Engineer: A phenylalanine on the helix of Hfq, an RNA-binding protein from Aquificota, faces our 77-residue minibinder.

Target: MAKKKGRLQEQFLNAIRKEKVRVNVYLVNGVKLEGKIRYFDPFTILLKEGPRQVLVYKHAITTVIPKREIEFELEEEQQ

Starting binder: SSAAERILRLAEEGGYSSEEEFAFIAEAFRLLRERPELIEEVARETIRRLMARGRMSLAGSLQVFLDNSEYIYRLLQ

Co-folded model of the target and the binder:
């Protein structure tokens, strides 16, 4: 379902951003980008590596792999 | 499909290493090429198993792949 798909991806990217974890972003053309997520929205991710920033459209991404494991919760759990 | 079985087995039995991360992605690509109609069902089950084991990072990475899988599939054509 669209709403459930958005929740896991959103929580994952948000955890990466908040914890300032470095990531590898793999692109469909075979390129690997590295950096920290500064912003994201439904369509884009802004990566920062030192003084450089790269705006990446999500449709260009195969996946995002953080350099260390992160922990986060999904909102689907209820008491 | 053997890719589906391998992904699910990796979710239940695999450790967390860079080789295993690439194995998940490689099998996801194979499944998408061979049986694109199964990718959502298999990836959702794989994600469920990963989360049950506390492997939230890998679950998130697979979810990003799943969310883009239709576009990736079109590029593989």
């Amino acid at each position: 379902m669209a709403k459930k798909k958005g929740r896991l991806q959103e929580q994952f990217l948000n955890a990466i951003r908040k914890e300032k974890v470095r990531v590898n972003v793999y692109l469909v053309n075979g390129v690997k980008l590295e950096g920290k997520i500064r912003y994201f929205d439904p369509f884009t991710i802004l990566l920062k590596e030192g003084p450089r920033q790269v705006l990446v459209y999500k449709h260009a991404i195969t996946t995002v792999i953080p350099k260390r494991e992160i922990e986060f919760e999904l909102e689907e759990e209820q008491q | 499909s053997s890719a589906a079985e391998r992904i699910l087995r990796l979710a239940e039995e695999g450790g967390y290493s860079s080789e295993e991360e690439f194995a998940f992605i490689a099998e996801a690509f194979r499944l998408l090429r061979e049986r694109p109609e199964l990718i959502e069902e298999v990836a959702r089950e794989t994600i469920r198993r990963l989360m049950a084991r506390g492997r939230m990072s890998l679950a998130g990475s697979l979810q990003v792949f799943l969310d883009n899988s239709e576009y990736i599939y079109r590029l593989l054509q």

Analyst: That is target Phe12, which meets binder Val64. The binder's helix 4 supplies most of the interface, helped by helix 2 and the loops. Every complex here is a computed model, so each outcome is a prediction, not a measurement.

Engineer: Is the G60M variant a poorer binder than the starting design?

Analyst: Yes, it is predicted to be far poorer. Gly60, in helix 4, grazes target Phe12, while the methionine variant has no reliable bound arrangement. There is probably too little room for a large side chain.

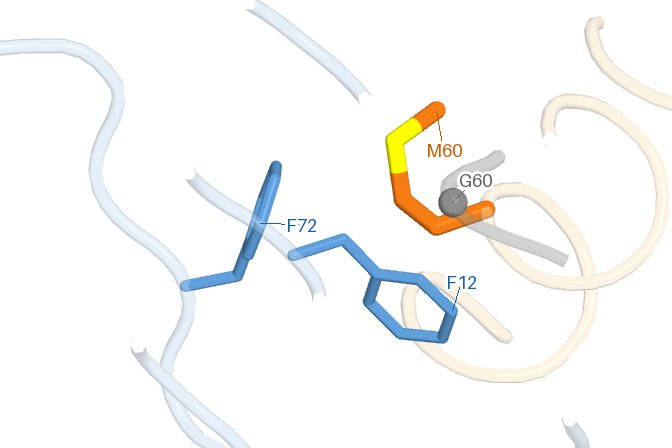
G60M beside target Phe12 and Phe72, with the old residue gray, the new one orange and target residues blue. The close-ups each come from a single predicted structure, whose polar contacts are dashed; the text goes by what most predictions agree on, which may be fewer bonds.

Engineer: Does G54N give the target a stronger partner?

Analyst: No, a roughly equivalent one is predicted. This binder loop glycine has no consistent contact, and asparagine only brushes target Glu69, apparently adding little.

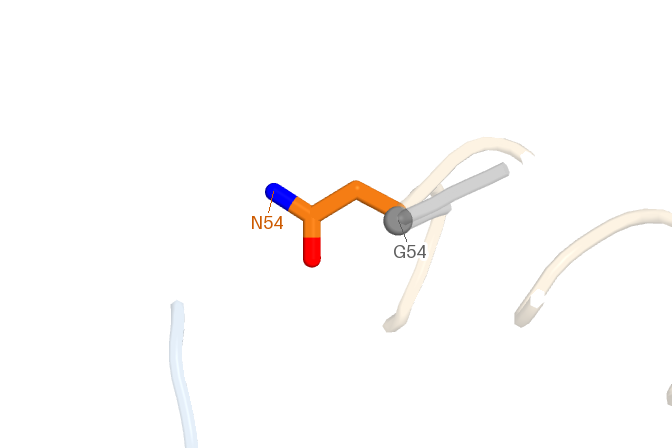
G54N, with no target residue near enough to draw.

Engineer: Classify the effect of I25Y on binding.

Analyst: Decreased, by prediction. Ile25, in helix 2, rests against target Thr63, whereas tyrosine meets target Ile65. Binder Ser61 and Val64 lose their Thr63 contacts, though Phe65 gains one, and binder Glu21 nears the like-charged target Glu69. The ring may be displacing its neighbours.

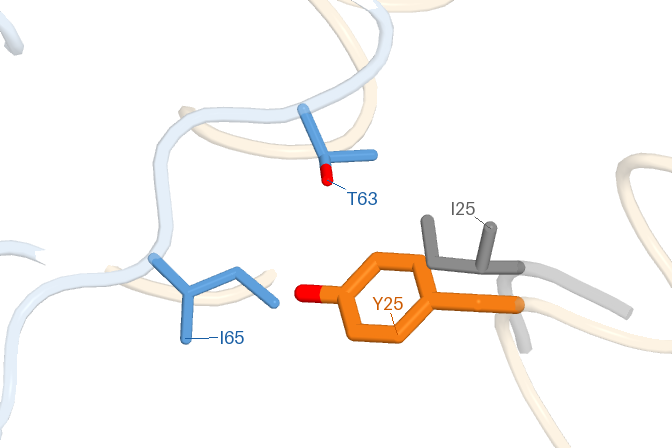
I25Y with target Thr63 and Ile65.

Engineer: True or false: D67H weakens binding.

Analyst: True, predicted binding weakens. Asp67, in helix 4, hydrogen-bonds to target Gln9, which histidine hardly reaches. Losing that bond may contribute.

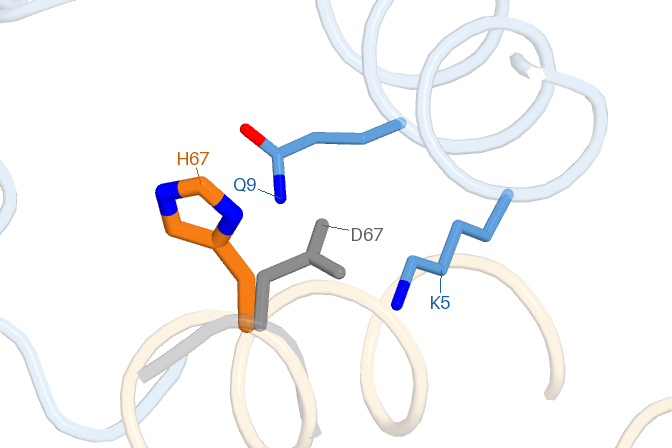
D67H with target Lys5 and Gln9.

Engineer: How does L75A affect the bound state?

Analyst: The modelled bound state is stabilised, making this the running best. Leu75, in helix 4, lies against target Val28, while alanine only skims it. The contacts do not explain the gain.

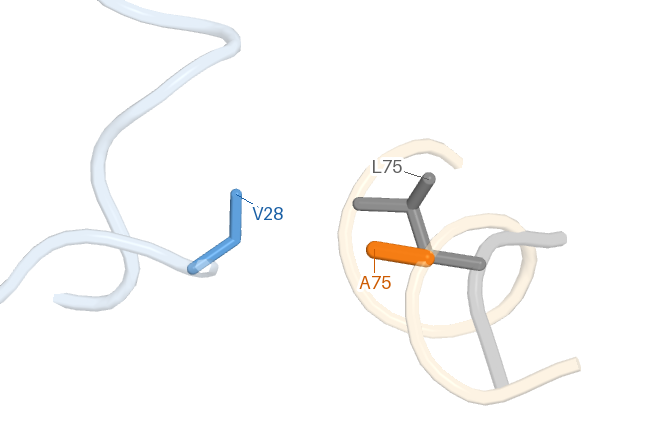
L75A with target Val28.

Engineer: Is the A59Y variant a poorer binder than the running best?

Analyst: Yes, far poorer in the prediction. Ala59, in helix 4, lightly touches target Leu8, and with tyrosine no convincing complex forms. The ring probably cannot fit beside the target's helix.

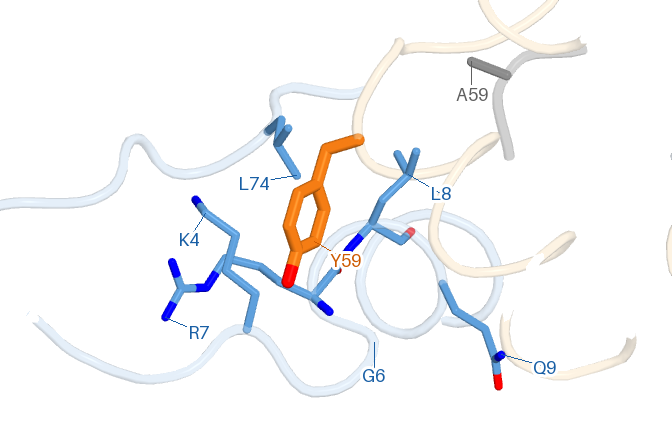
A59Y laid onto the earlier pose, near target Leu8, Gln9 and Leu74.

Engineer: Could D67S give the target a stronger partner?

Analyst: No, a weaker one is expected. Serine keeps the hydrogen bond to target Gln9, so that bond alone cannot explain the preference for aspartate. Its charge or geometry may matter, since neither serine nor histidine reproduces them.

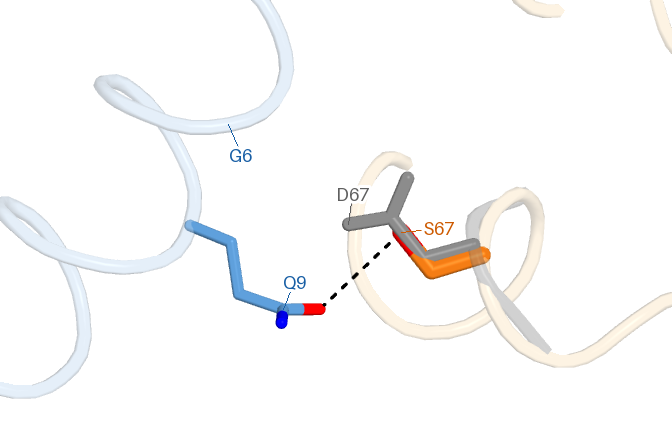
D67S with target Gly6 and Gln9.

Engineer: Classify the effect of S61F with Q63Y.

Analyst: Predicted binding is greatly decreased. In helix 4, Ser61 hydrogen-bonds through its backbone to target Thr63 and also bonds to the backbone of target Val64. Binder Gln63 lies against target Leu8 and Gln9. The double mutant has no dependable placement, perhaps through crowding, and neither mutation can be blamed alone.

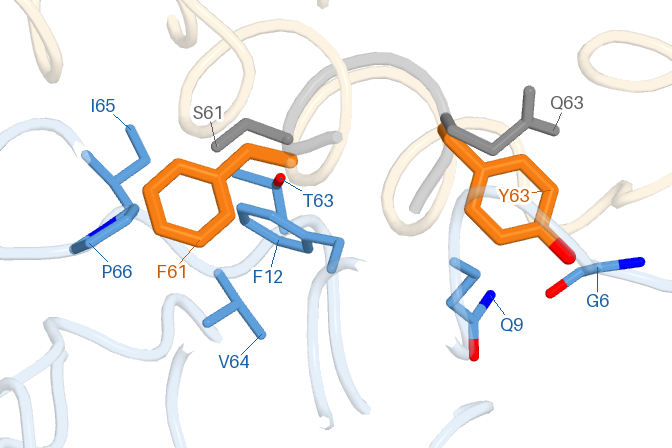
S61F and Q63Y laid onto the earlier pose, near target Gln9, Phe12, Thr63 and Val64.

Engineer: True or false: E21L makes a weaker binder.

Analyst: False, it is predicted to be stronger, and it joins L75A in the running best. Both side chains at this loop position contact target Ile65. Leucine plausibly suits that hydrophobic surface better than a carboxylate does.

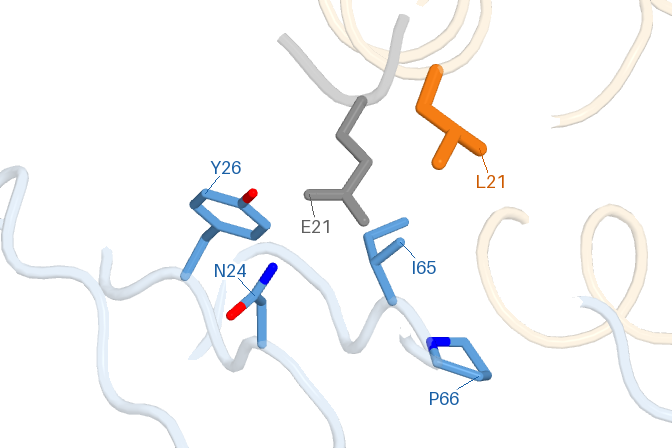
E21L with target Tyr26, Ile65 and Pro66.

Engineer: How would you characterise the impact of Y16Q?

Analyst: The computed bound state is destabilised. In the running best, the loop residue Tyr16 spreads across target Pro66, Arg68 and Glu69 and hydrogen-bonds to the Pro66 backbone. Glutamine merely grazes Glu69, and binder Ile25 loses target Ile65. The broad ring seems to cover this stretch as a flexible amide cannot.

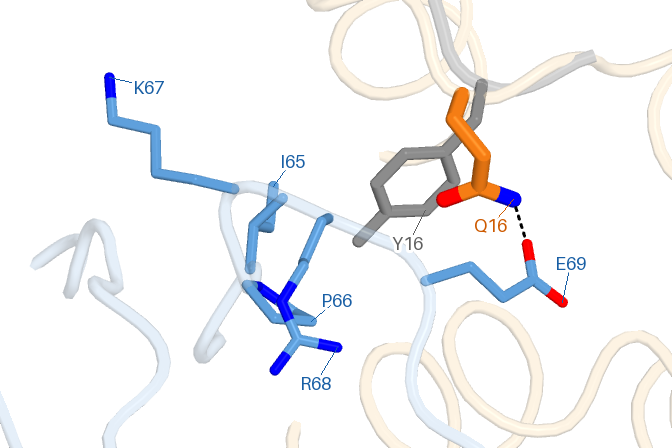
Y16Q with target Pro66, Arg68 and Glu69.

Engineer: Is the design with F65Q and D67E a poorer binder?

Analyst: Yes, it is predicted to be much poorer. Binder position 65, in helix 4, only brushes target Thr62 and Thr63 either way, and Glu67 still bonds to target Gln9. Farther off, binder Tyr16 loses target Pro66 and Arg68. That suggests a shifted fit, which either mutation could cause.

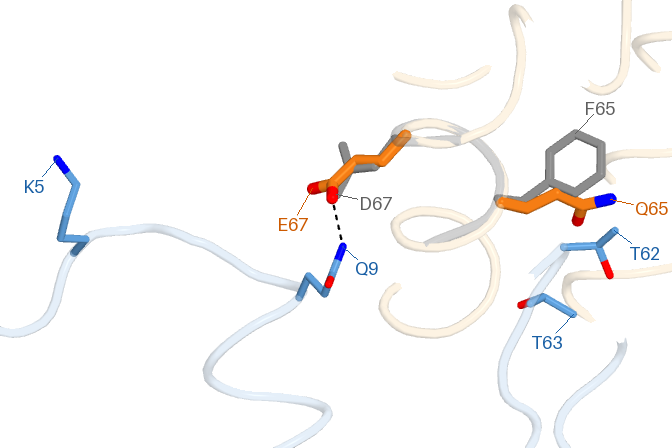
F65Q and D67E with target Lys5, Gln9, Thr62 and Thr63.

Engineer: Do L21E and F22P together give the target a stronger partner?

Analyst: Yes, a stronger one is predicted, and it becomes the running best. Binder Phe22 has no lasting contact, but proline takes over target Ile65, while the restored Glu21 skims target Tyr26. Binder Tyr16, Ser57 and Leu58 gain packing against target Ile65, Ile70 and Glu69, respectively. Tyr16 loses its hydrogen bond, and binder Ile25 and Met51 lose target Ile65 and Leu8. Only Pro22 separates this design from the lower-ranked L75A design, so proline earns the credit, perhaps for stiffening the loop.

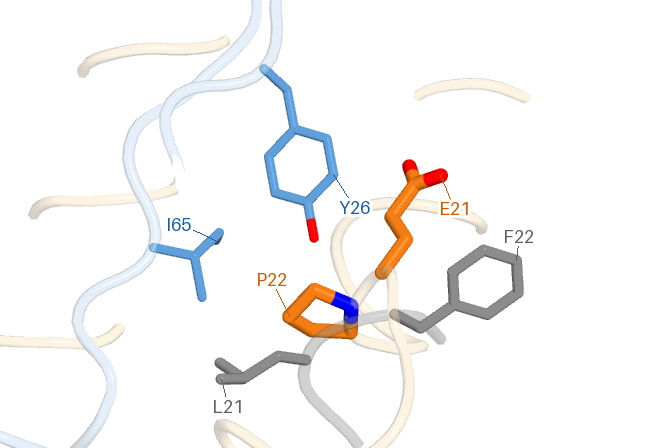
L21E and F22P near target Tyr26 and Ile65, with the old binder laid onto the new pose.

Engineer: Is binding increased, decreased or unchanged by I25M?

Analyst: Essentially unchanged in the prediction, so isoleucine stays. Both side chains rest on target Thr63. Binder Ser61 and Val64 lose their Thr63 contacts, while binder Phe65 gains one and binder Val64 reaches target Val64. These exchanges may cancel out.

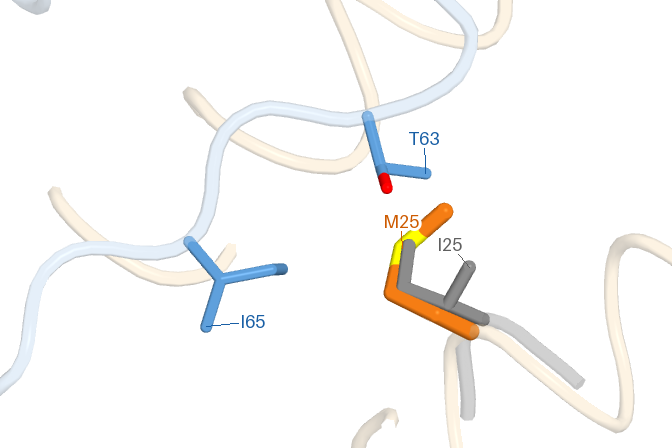
I25M with target Thr63 and Ile65.

Engineer: True or false: G60W with V64S weakens binding.

Analyst: True, predicted binding is far weaker. Binder Gly60 sits lightly by target Leu8 and Phe12, and binder Val64 nestles against target Gln9, Phe12 and Thr63. The variant finds no credible binding position. Crowding at 60 would agree with G60M, but losing valine's hydrophobic surface could also matter.

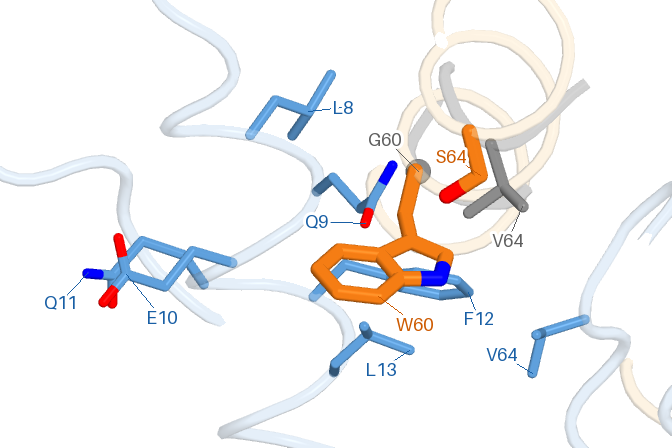
G60W and V64S laid onto the earlier pose, near target Leu8, Gln9 and Phe12.

Engineer: What does Q63H do to the bound state?

Analyst: It destabilises the modelled complex. Glutamine and histidine both lie against target Leu8, so the contacts leave the loss unexplained.

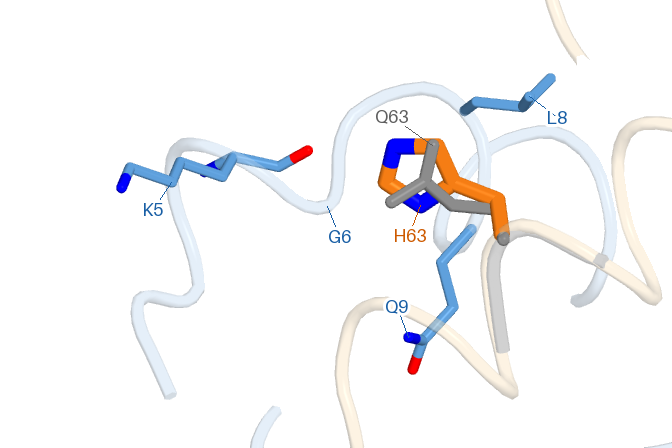
Q63H with target Leu8 and Gln9.

Engineer: Is the P22W variant a poorer binder than the running best?

Analyst: Yes, it is predicted to be poorer. Proline rests on target Ile65, whereas tryptophan only brushes target Tyr26, leaving Ile65 to binder Glu21. Binder Tyr16, Ser57 and Leu58 lose packing against target Pro66, Ile70 and Glu69, respectively. This fits the idea that proline shapes the loop and helps seat the binder.

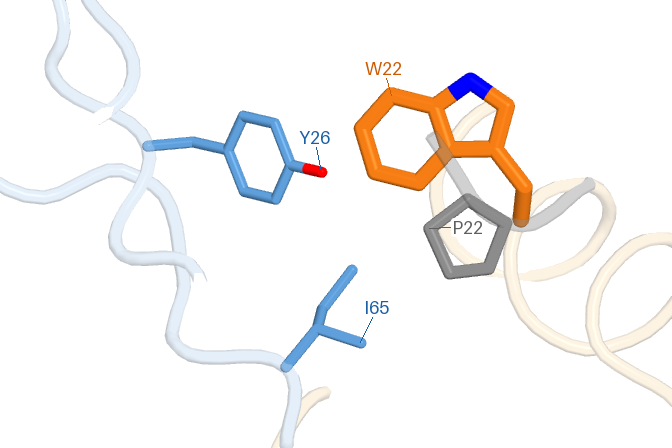
P22W with target Tyr26 and Ile65.

Engineer: Which design ranks highest overall?

Analyst: The one carrying F22P and L75A. It is predicted to bind far better than the start, with a confidently modelled interface.

Final binder: SSAAERILRLAEEGGYSSEEEPAFIAEAFRLLRERPELIEEVARETIRRLMARGRMSLAGSLQVFLDNSEYIYRALQ

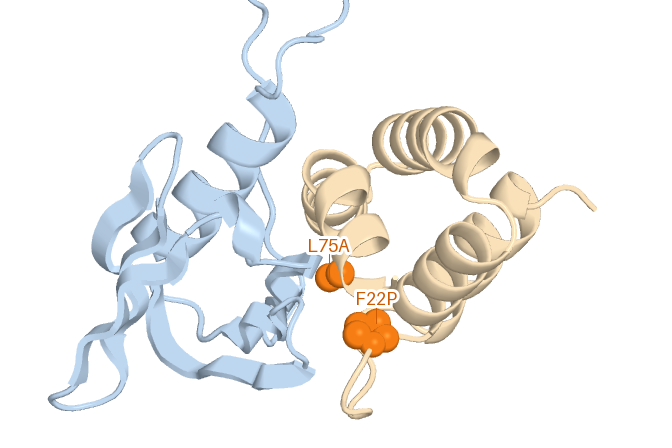
The final complex, with the target pale blue, the binder pale orange, and the F22P and L75A side chains as orange spheres.

Engineer: What does this target want from a binder?

Analyst: The predictions favour a close-fitting helix 4, with small Ala59 and Gly60 beside target Leu8 and Phe12, Gln63 against Leu8, and hydrophobic Val64 against Phe12. Polar residues supply hydrogen bonds: binder Asp67 to target Gln9, and binder Ser61 and Asn68 to the target backbone, although Asn68 is never varied. At binder position 75, alanine outranks leucine.

Elsewhere on the binder, they favour aromatic Tyr16 across target Ile65, Pro66, Arg68 and Glu69, compact Pro22 on target Ile65, and isoleucine or methionine at 25 against target Thr63. They disfavour bulk at binder positions 59 and 60, tryptophan at 22, tyrosine at 25, histidine at 63, and histidine or serine in place of Asp67.